# Nanobody design against a bacterial UPF0033 domain-containing protein

Target, a bacterial UPF0033 domain-containing protein: MVNLIVDAKGLACPLPIVKAKKGIDSLEAGQIMEVLTTDKGSMKDFQAWVHQTKHELIEAKEDQGVFTFTVKKRS

Starting nanobody, numbered sequentially along the chain: QVQLVESGGGLVQAGGSLRLSCAASGFSIEGSITAWYRQAPGKEREWVAAIIEIIGAIKYADSVKGRFTISRDNAKNTVYLQMNSLKPEDTAVYYCYVYAGDDYWGQGTQVTVSA

Predicted structure:
Amino acid sequence: MVNLIVDAKGLACPLPIVKAKKGIDSLEAGQIMEVLTTDKGSMKDFQAWVHQTKHELIEAKEDQGVFTFTVKKRS
Amino acid sequence: QVQLVESGGGLVQAGGSLRLSCAASGFSIEGSITAWYRQAPGKEREWVAAIIEIIGAIKYADSVKGRFTISRDNAKNTVYLQMNSLKPEDTAVYYCYVYAGDDYWGQGTQVTVSA
């Protein structure tokens, strides 16, 4: 199901995106990464990042200041 | 050889301006993620500004918004931080950061703003 969990909680911009890029680059197409962040800009940043990289955003949610992004690598 | 070199720091009176440069050699900043951080004595390093080129985002910490401008010149392989309306609380060592397949940090340049 989830192939990689990337913990970027406590990190300020731009480090959550940097960690996510490192994580997705280690995966094969069809594999799934979950990224955890606390940076307030994350919802907008990750939606844009997944759109620009042509991956699939399966889920984006926030619970008590923690953002969770589930991303499927498309190719 | 791979390095980031900051320059442009110095002593300035409150209300003044400085422009920091961060020249990269041995790798290209095009398409990269670039940022400036700063660290005042006795405080933790804090983020100041970033360019996340792939998403077209340019972002600033609330404390510097409207006063600082991050930019880049890909032909010169250099990142800049224009700092206007400087305040004593901006006093810190400023570090350039670039992610371009690897993490690169500069050694820092001192900015001192006198009252």
């Amino acid at each position: 199901m989830v192939n990689l969990i990337v913990d970027a909680k406590g990190l300020a911009c731009p480090l959550p995106i940097v960690k996510a890029k490192k994580g997705i680059d280690s995966l094969e197409a069809g594999q799934i990464m979950e990224v955890l962040t606390t940076d307030k800009g994350s919802m907008k940043d990750f939606q844009a990042w997944v759109h620009q990289t042509k991956h699939e955003l399966i889920e984006a949610k926030e619970d008590q200041g923690v953002f969770t992004f589930t991303v499927k690598k498309r190719s | 050889q791979v390095q980031l070199v900051e320059s442009g720091g110095g002593l300035v009176q409150a209300g003044g301006s400085l422009r920091l440069s961060c020249a990269a050699s041995g790798f290209s900043i095009e398409g990269s993620i670039t940022a400036w951080y700063r660290q005042a004595p006795g405080k933790e390093r804090e983020w100041v500004a970033a360019i996340i080129e792939i998403i077209g985002a340019i972002k600033y910490a609330d404390s510097v918004k409207g006063r600082f401008t991050i930019s880049r010149d890909n032909a010169k392989n250099t990142v800049y931080l224009q700092m206007n309306s400087l305040k004593p609380e901006d006093t810190a060592v400023y570090y350039c950061y670039v992610y371009a397949g690897d993490d690169y940090w500069g050694q820092g340049t001192q900015v001192t703003v006198s009252a």

All structures and binding effects described here were computed with a model, not measured.

1. With I55F installed, the nanobody was predicted to be a superior binder. Its Ile55, in CDR2, had rested against Asp45, Ala48 and Trp49 on a target helix. Phe55 kept these neighbors and also reached target Ile17 and Gln52, so the larger ring probably filled this partly hydrophobic site more completely. Elsewhere, a hydrogen bond to the backbone of target Cys13 passed from binder Trp47 to binder Tyr37. This candidate became the incumbent, the design on which further mutations were made.

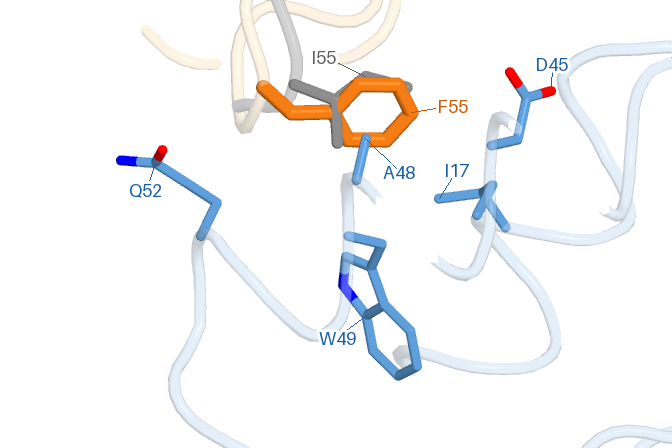
I55F beside target Ile17, Asp45, Ala48, Trp49 and Gln52, with the old side chain in gray, the new one in orange and target residues in blue. In every panel, a dashed line is a polar contact in that particular model; the description keeps to bonds found in a majority of the models.

2. Modelling K59A suggested much poorer binding to the target. Binder Lys59, in CDR2, had lain against target Cys13 and formed a salt bridge with target Asp45. With alanine there, the nanobody could not be placed reliably on the target. Alanine has neither the reach nor the charge of lysine, and losing both was the likely cause. The incumbent was kept.

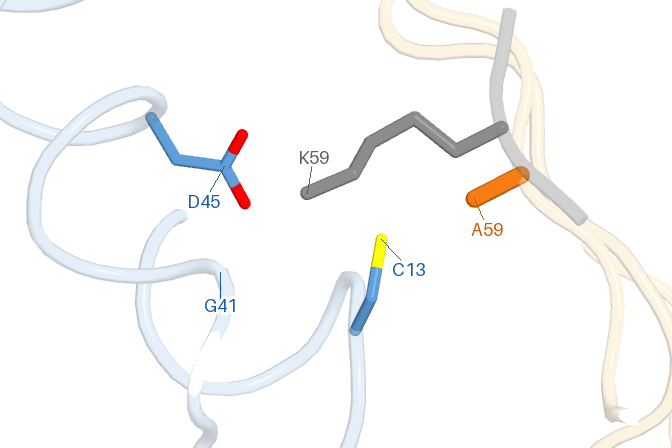
K59A with target Cys13, Gly41 and Asp45.

3. The computed expectation was that A100S left binding about unchanged. This CDR3 position made no lasting contact with the target as either alanine or serine, so the added hydroxyl apparently had no partner across the interface. The mutation was not carried forward.

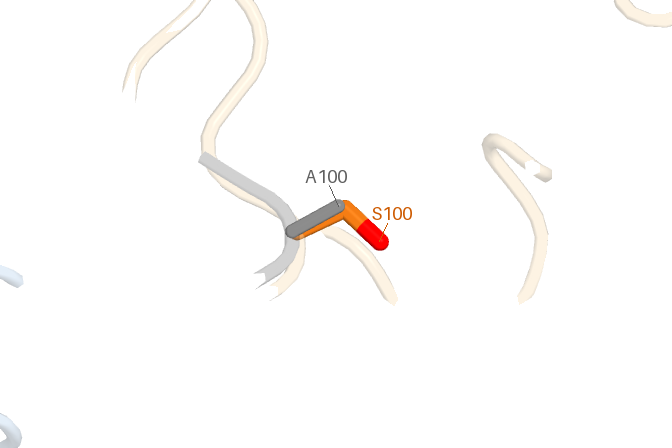
A100S, with no target residue near enough to be drawn.

4. According to the model, I33T and K59R together likely enhanced binding. In CDR1, Ile33 had touched target Pro14 and Val18, whereas the smaller Thr33 touched only Pro14. In CDR2, Arg59 preserved the contact with target Cys13 and the salt bridge to Asp45, and it also lay against target Lys44 despite their like charges. Binder Ile54 gained contacts with target Ile17 and Val18, as did binder Trp105 with target Leu15. Arginine's broad guanidinium group may have suited the carboxylate, or the surrounding packing may have improved, but neither mutation was tested alone. The double mutant became the incumbent.

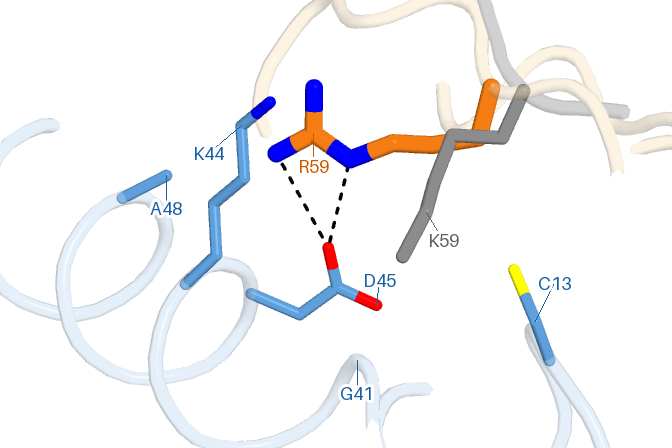
K59R among target Cys13, Gly41, Lys44, Asp45 and Ala48.

5. In this binder, F55W with Y97F was predicted to reduce binding sharply. Binder Phe55 had occupied the site between target Ile17 and the helix carrying Trp49, while Tyr97 in CDR3 had leaned on target Leu15. The candidate gave no dependable bound structure. Tryptophan may have been too bulky, or the tyrosine hydroxyl may have mattered, and the two effects could not be separated. Both mutations were dropped.

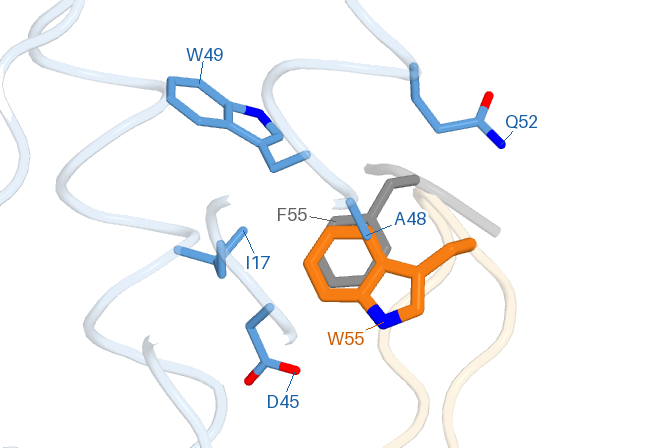
F55W with target Ile17, Asp45, Ala48, Trp49 and Gln52.

6. With Y99Q installed, the nanobody was expected to be an inferior binder. Tyr99 in CDR3 had covered target Val18 and Lys22, but glutamine reached only Val18. Binder Ile54 also lost touch with target Ile17 and Val18. An aromatic ring offers a broad face to valine and to the aliphatic stem of lysine, which a flexible amide probably could not match. The incumbent stayed.

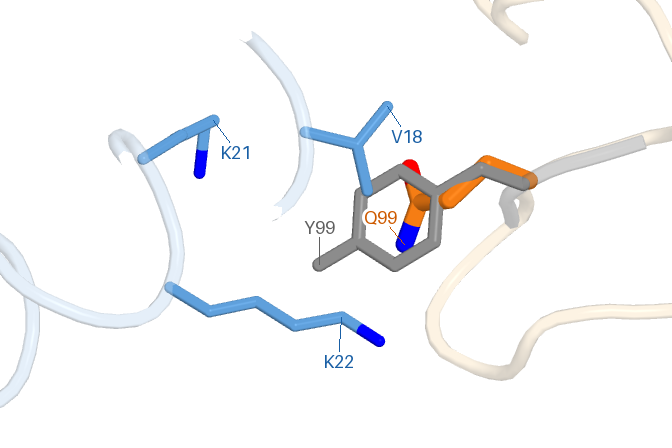
Y99Q near target Val18, Lys21 and Lys22.

7. Evaluating D103V in the model suggested far poorer binding. Asp103 in CDR3 had formed a salt bridge with target Lys22, and the valine variant settled into no convincing position on the target. A neutral, branched side chain cannot pair with lysine's charge, which pointed to this bridge as an important anchor. The candidate was set aside.

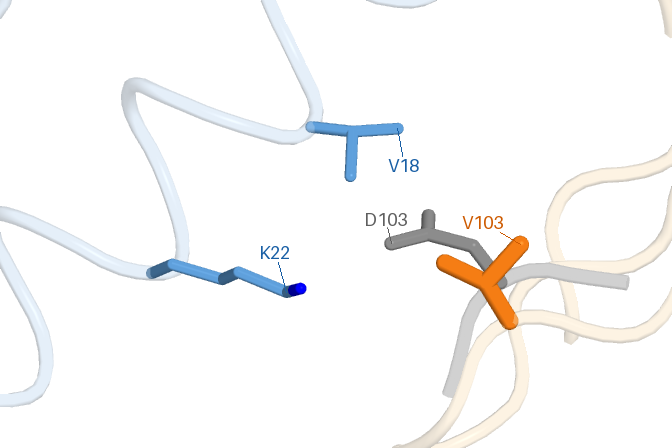
D103V with target Val18 and Lys22.

8. The prediction was that I54M strengthened binding. Ile54 in CDR2 had contacted target Ile17, Val18, Lys21 and Trp49, and Met54 retained all but Trp49. The contacts alone therefore did not explain the gain. Possibly the unbranched, flexible methionine fitted the helix surface with less strain than isoleucine. This candidate became the incumbent.

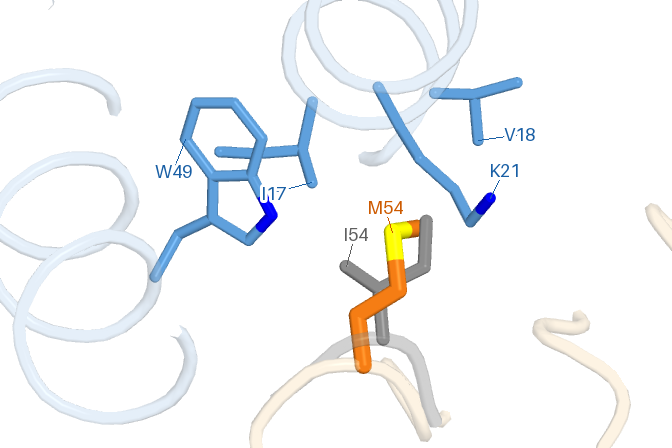
I54M beside target Ile17, Val18, Lys21 and Trp49.

9. From what the model showed, A100S, now made on the Met54 incumbent, likely had no real effect on binding. As before, neither alanine nor serine at this CDR3 position engaged the target consistently, and the change in CDR2 had given it no new role. The binder kept Ala100.

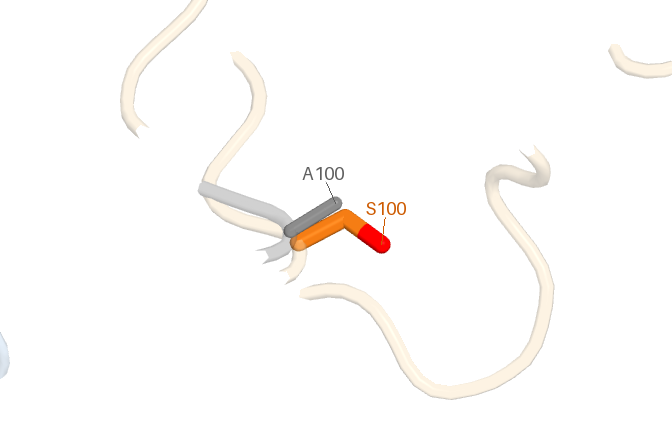
A100S in close-up, with no target residue within drawing range.

10. In this binder, T34S did not appreciably alter predicted binding. Position 34 in CDR1 lay between binder Thr33 and Ala35, both of which touched target Pro14, yet it had no stable target contact before or after the mutation. Removing the threonine methyl group thus seemed to cost the interface nothing. The incumbent was retained.

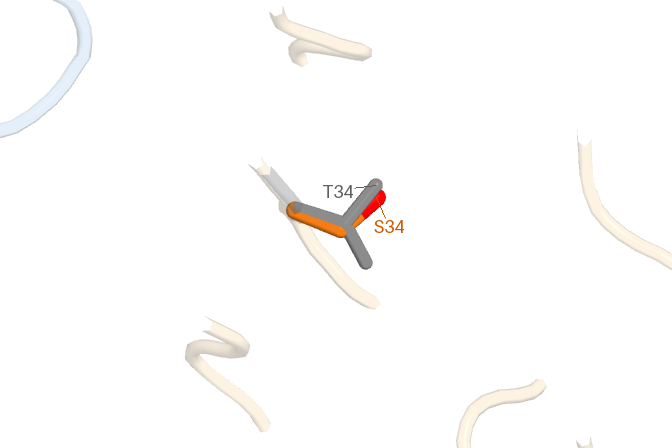
T34S, with no target residue close enough to appear.

11. With E53V and A100S installed, the nanobody was predicted to be a roughly equivalent binder. Neither position 53 in CDR2 nor position 100 in CDR3 held a target contact in its old or new form. Binder Met54 picked up a contact with target Trp49, without evident benefit. Neither mutation was adopted.

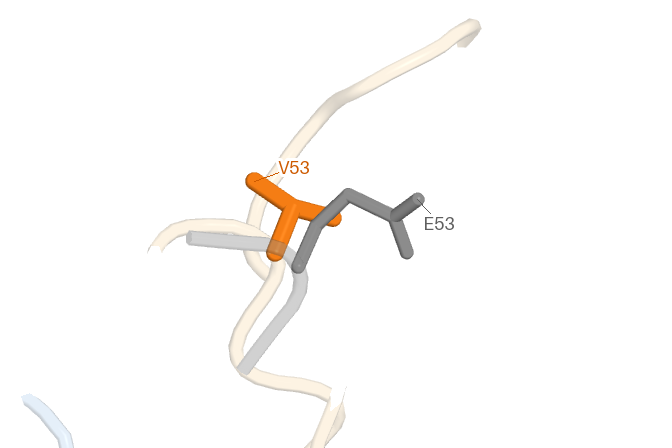
E53V, with no target residue near enough to be shown.

12. Modelling F55Y suggested much poorer binding to the target. Like phenylalanine, binder Tyr55 touched target Ile17, Asp45, Ala48, Trp49 and Gln52. It even added a hydrogen bond to Asp45, and binder Met54 gained a contact with Trp49, so the contacts did not account for the loss. One possibility was that burying a hydroxyl beside Asp45 cost more in lost hydration than the new bond repaid. The incumbent kept Phe55.

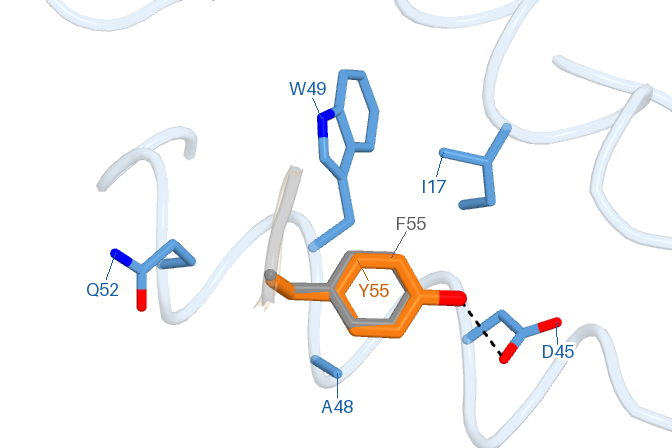
F55Y among target Ile17, Asp45, Ala48, Trp49 and Gln52.

13. The expectation from the model was that E53V alone left binding essentially unchanged. Neither glutamate nor valine at this CDR2 position engaged the target, and binder Met54 again reached target Trp49. This agreed with candidate 11 and implied that the negative charge at position 53 mattered little to the interface. The mutation was not kept.

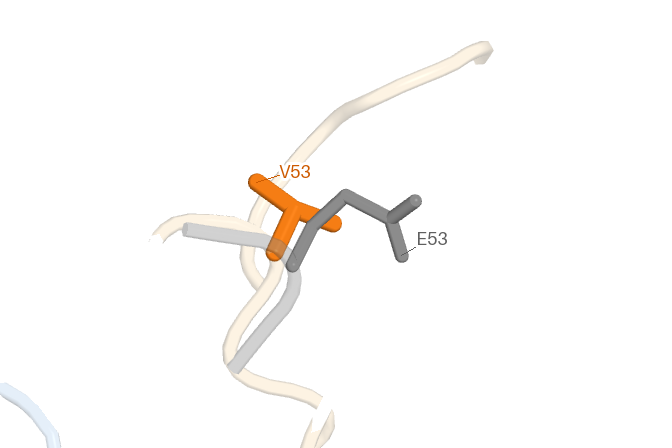
E53V in close-up, with no target residue within drawing range.

14. According to the model, T34S combined with A100S likely had no effect on binding. The serines in CDR1 and CDR3 made no persistent target contacts, just like the residues they replaced. Two mutations that had been neutral separately were also neutral together, and the incumbent stood.

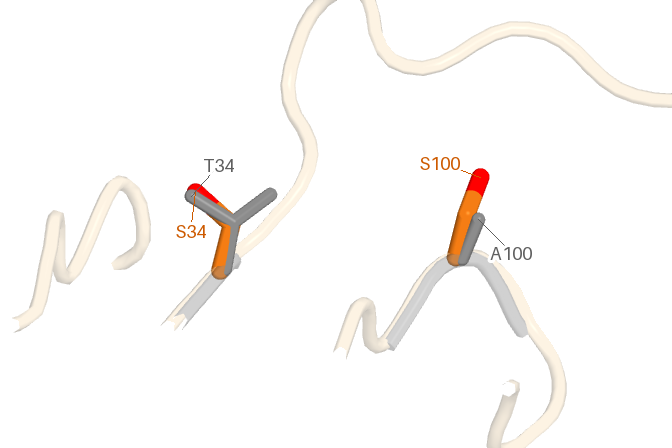
T34S and A100S, with no target residue close enough to be drawn.

15. In this binder, F55D with R59E was predicted to reduce binding greatly. The pair removed both the CDR2 ring that had sat against target Ile17 and Trp49 and the salt bridge to target Asp45, and no trustworthy complex emerged. Both positions had been next to Asp45, so the new carboxylates would probably have been repelled by it. The share of each mutation was unknown, and both were discarded.

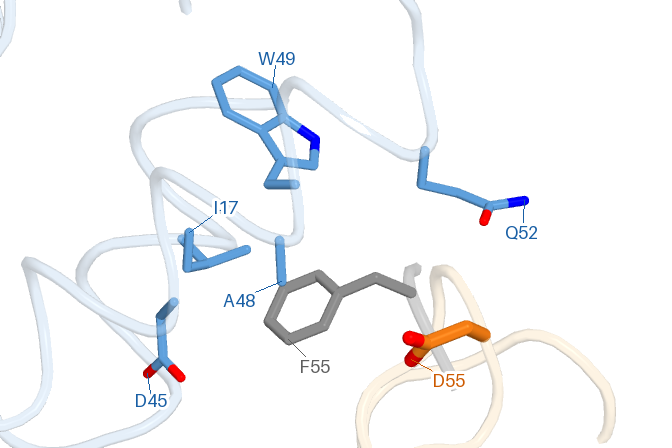
F55D laid onto the incumbent's pose, with target Ile17, Asp45, Ala48, Trp49 and Gln52.

16. With R59K and Y99I installed, the nanobody was expected to be a far inferior binder. Binder Arg59 had paired with target Asp45, and binder Tyr99 had covered target Val18 and Lys22. The candidate's placement was too uncertain for new contacts to be read. Lys59 had supported the salt bridge in earlier designs, while replacing Tyr99 had already fared badly, so the lost ring was the more plausible cause, although Y99I was not tested alone. The incumbent was unchanged.

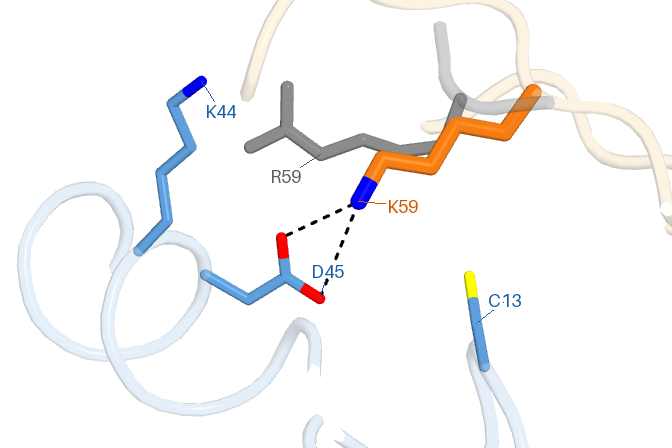
R59K with target Cys13, Lys44 and Asp45.

17. The calculation for D103L suggested far poorer binding to the target. Leu103 in CDR3 gave up the salt bridge with target Lys22 and touched target Leu15 instead. Binder Tyr97 lost its own contact with Leu15, and binder Tyr99 lost Lys22. A new hydrogen bond from framework Tyr37 to the backbone of target Ala12 evidently did not compensate. Together with D103V, this implied that hydrophobic bulk could not stand in for the charge pair. The binder kept Asp103.

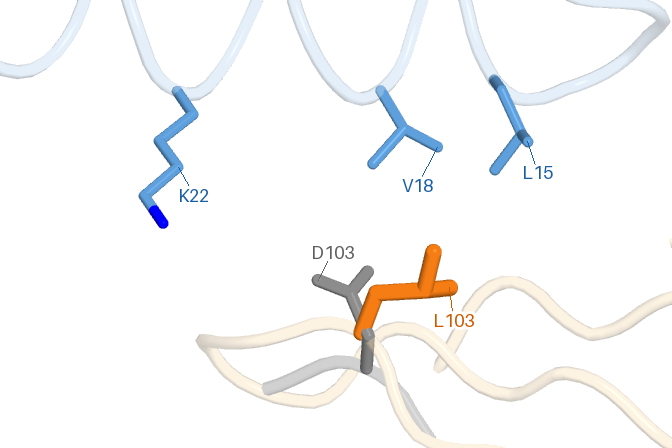
D103L near target Leu15, Val18 and Lys22.

18. The prediction was that M54L with F55I left binding about the same. In CDR2, Leu54 touched target Ile17, Val18 and Lys21, as methionine had. Binder Ile55 kept all of phenylalanine's partners except target Gln52, and binder Ile52 gained a contact with target Cys13. Unlike Ile55 in the starting design, this one reached target Ile17, which may explain why giving up the ring carried no clear cost here. Compensation by Leu54 was also possible. The incumbent remained in place.

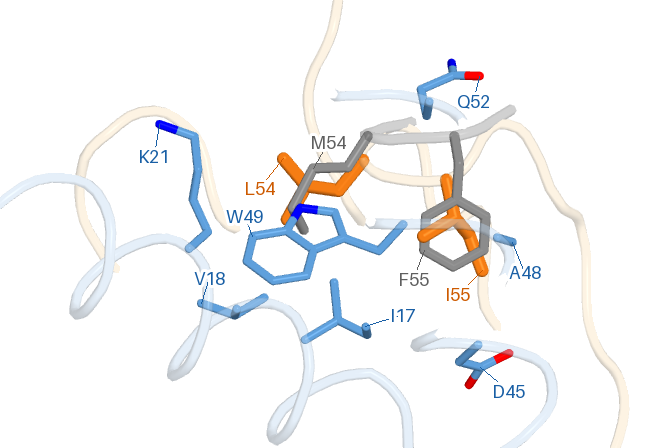
M54L and F55I with target Ile17, Val18, Lys21, Asp45, Ala48, Trp49 and Gln52.

19. From what the model showed, F55L with Y97A likely diminished binding by a wide margin. Leu55 in CDR2 held on to target Asp45, Ala48 and Trp49 but missed Ile17 and Gln52, and Ala97 in CDR3 no longer reached target Leu15. Binder Tyr37 lost its hydrogen bond to target Cys13, and binder Tyr99 exchanged target Lys22 for Pro14. Binder Thr33 and Ile52 newly touched target Val18 and Cys13, respectively. The interface appeared to have shifted once both rings were gone, but neither mutation could be blamed alone. The candidate was rejected.

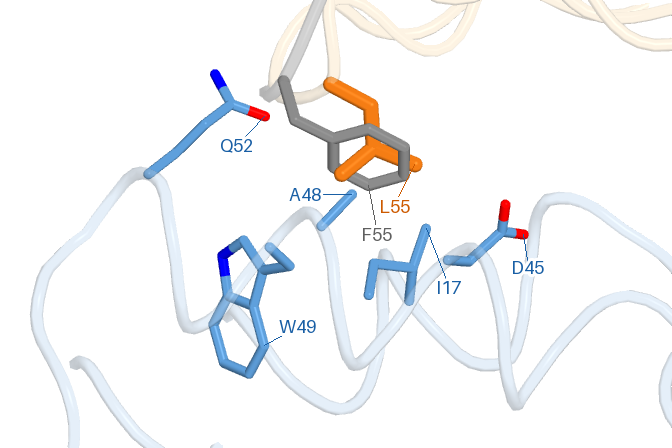
F55L beside target Ile17, Asp45, Ala48, Trp49 and Gln52.

The best design overall was candidate 8, which carried I33T, I54M, I55F and K59R. It was predicted to bind far better than the starting nanobody, and its interface was modelled with confidence.

Final nanobody: QVQLVESGGGLVQAGGSLRLSCAASGFSIEGSTTAWYRQAPGKEREWVAAIIEMFGAIRYADSVKGRFTISRDNAKNTVYLQMNSLKPEDTAVYYCYVYAGDDYWGQGTQVTVSA

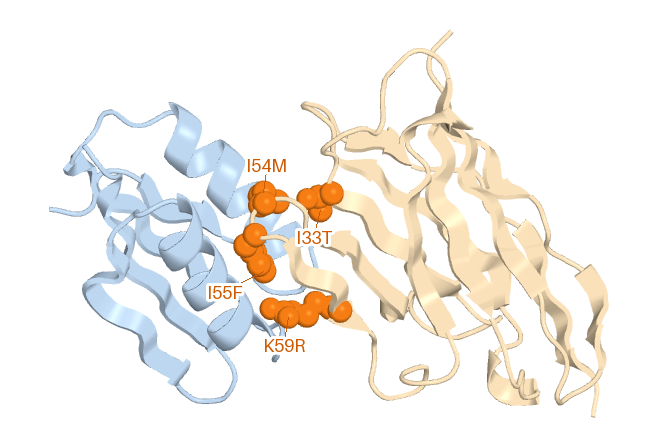
The whole final complex, with the target in pale blue, the binder in pale orange and the side chains that differ from the start as orange spheres.

Against this target, the predictions favored a largely hydrophobic interface supported by two salt bridges. Binder Thr33, Ala35, Ala50 and Ile52 surrounded target Pro14, while framework Trp47 touched target Cys13 and framework Tyr37 hydrogen-bonded to its backbone. On the target helices, the favored binder residues were a flexible hydrophobe at 54, methionine, against Ile17, Val18 and Lys21, and phenylalanine at 55, spanning Ile17 and the surface around Trp49. Leu54 paired with Ile55 did about as well. In CDR3, the predictions favored keeping Tyr99 over target Val18 and Lys22, and Tyr97 against target Leu15, although Tyr97 was only ever changed alongside position 55.

For the salt bridges, the predictions favored a long, positive side chain at binder position 59 facing target Asp45, arginine in the best design, and aspartate at 103 facing target Lys22. They went against removing either charge, replacing the ring at 99 or adding a hydroxyl to the ring at 55. Tryptophan, aspartate and leucine at 55 appeared only in double mutants, all of which fared much worse. The mutations tried at binder positions 34, 53 and 100, which had no lasting target contact, offered no predicted gain.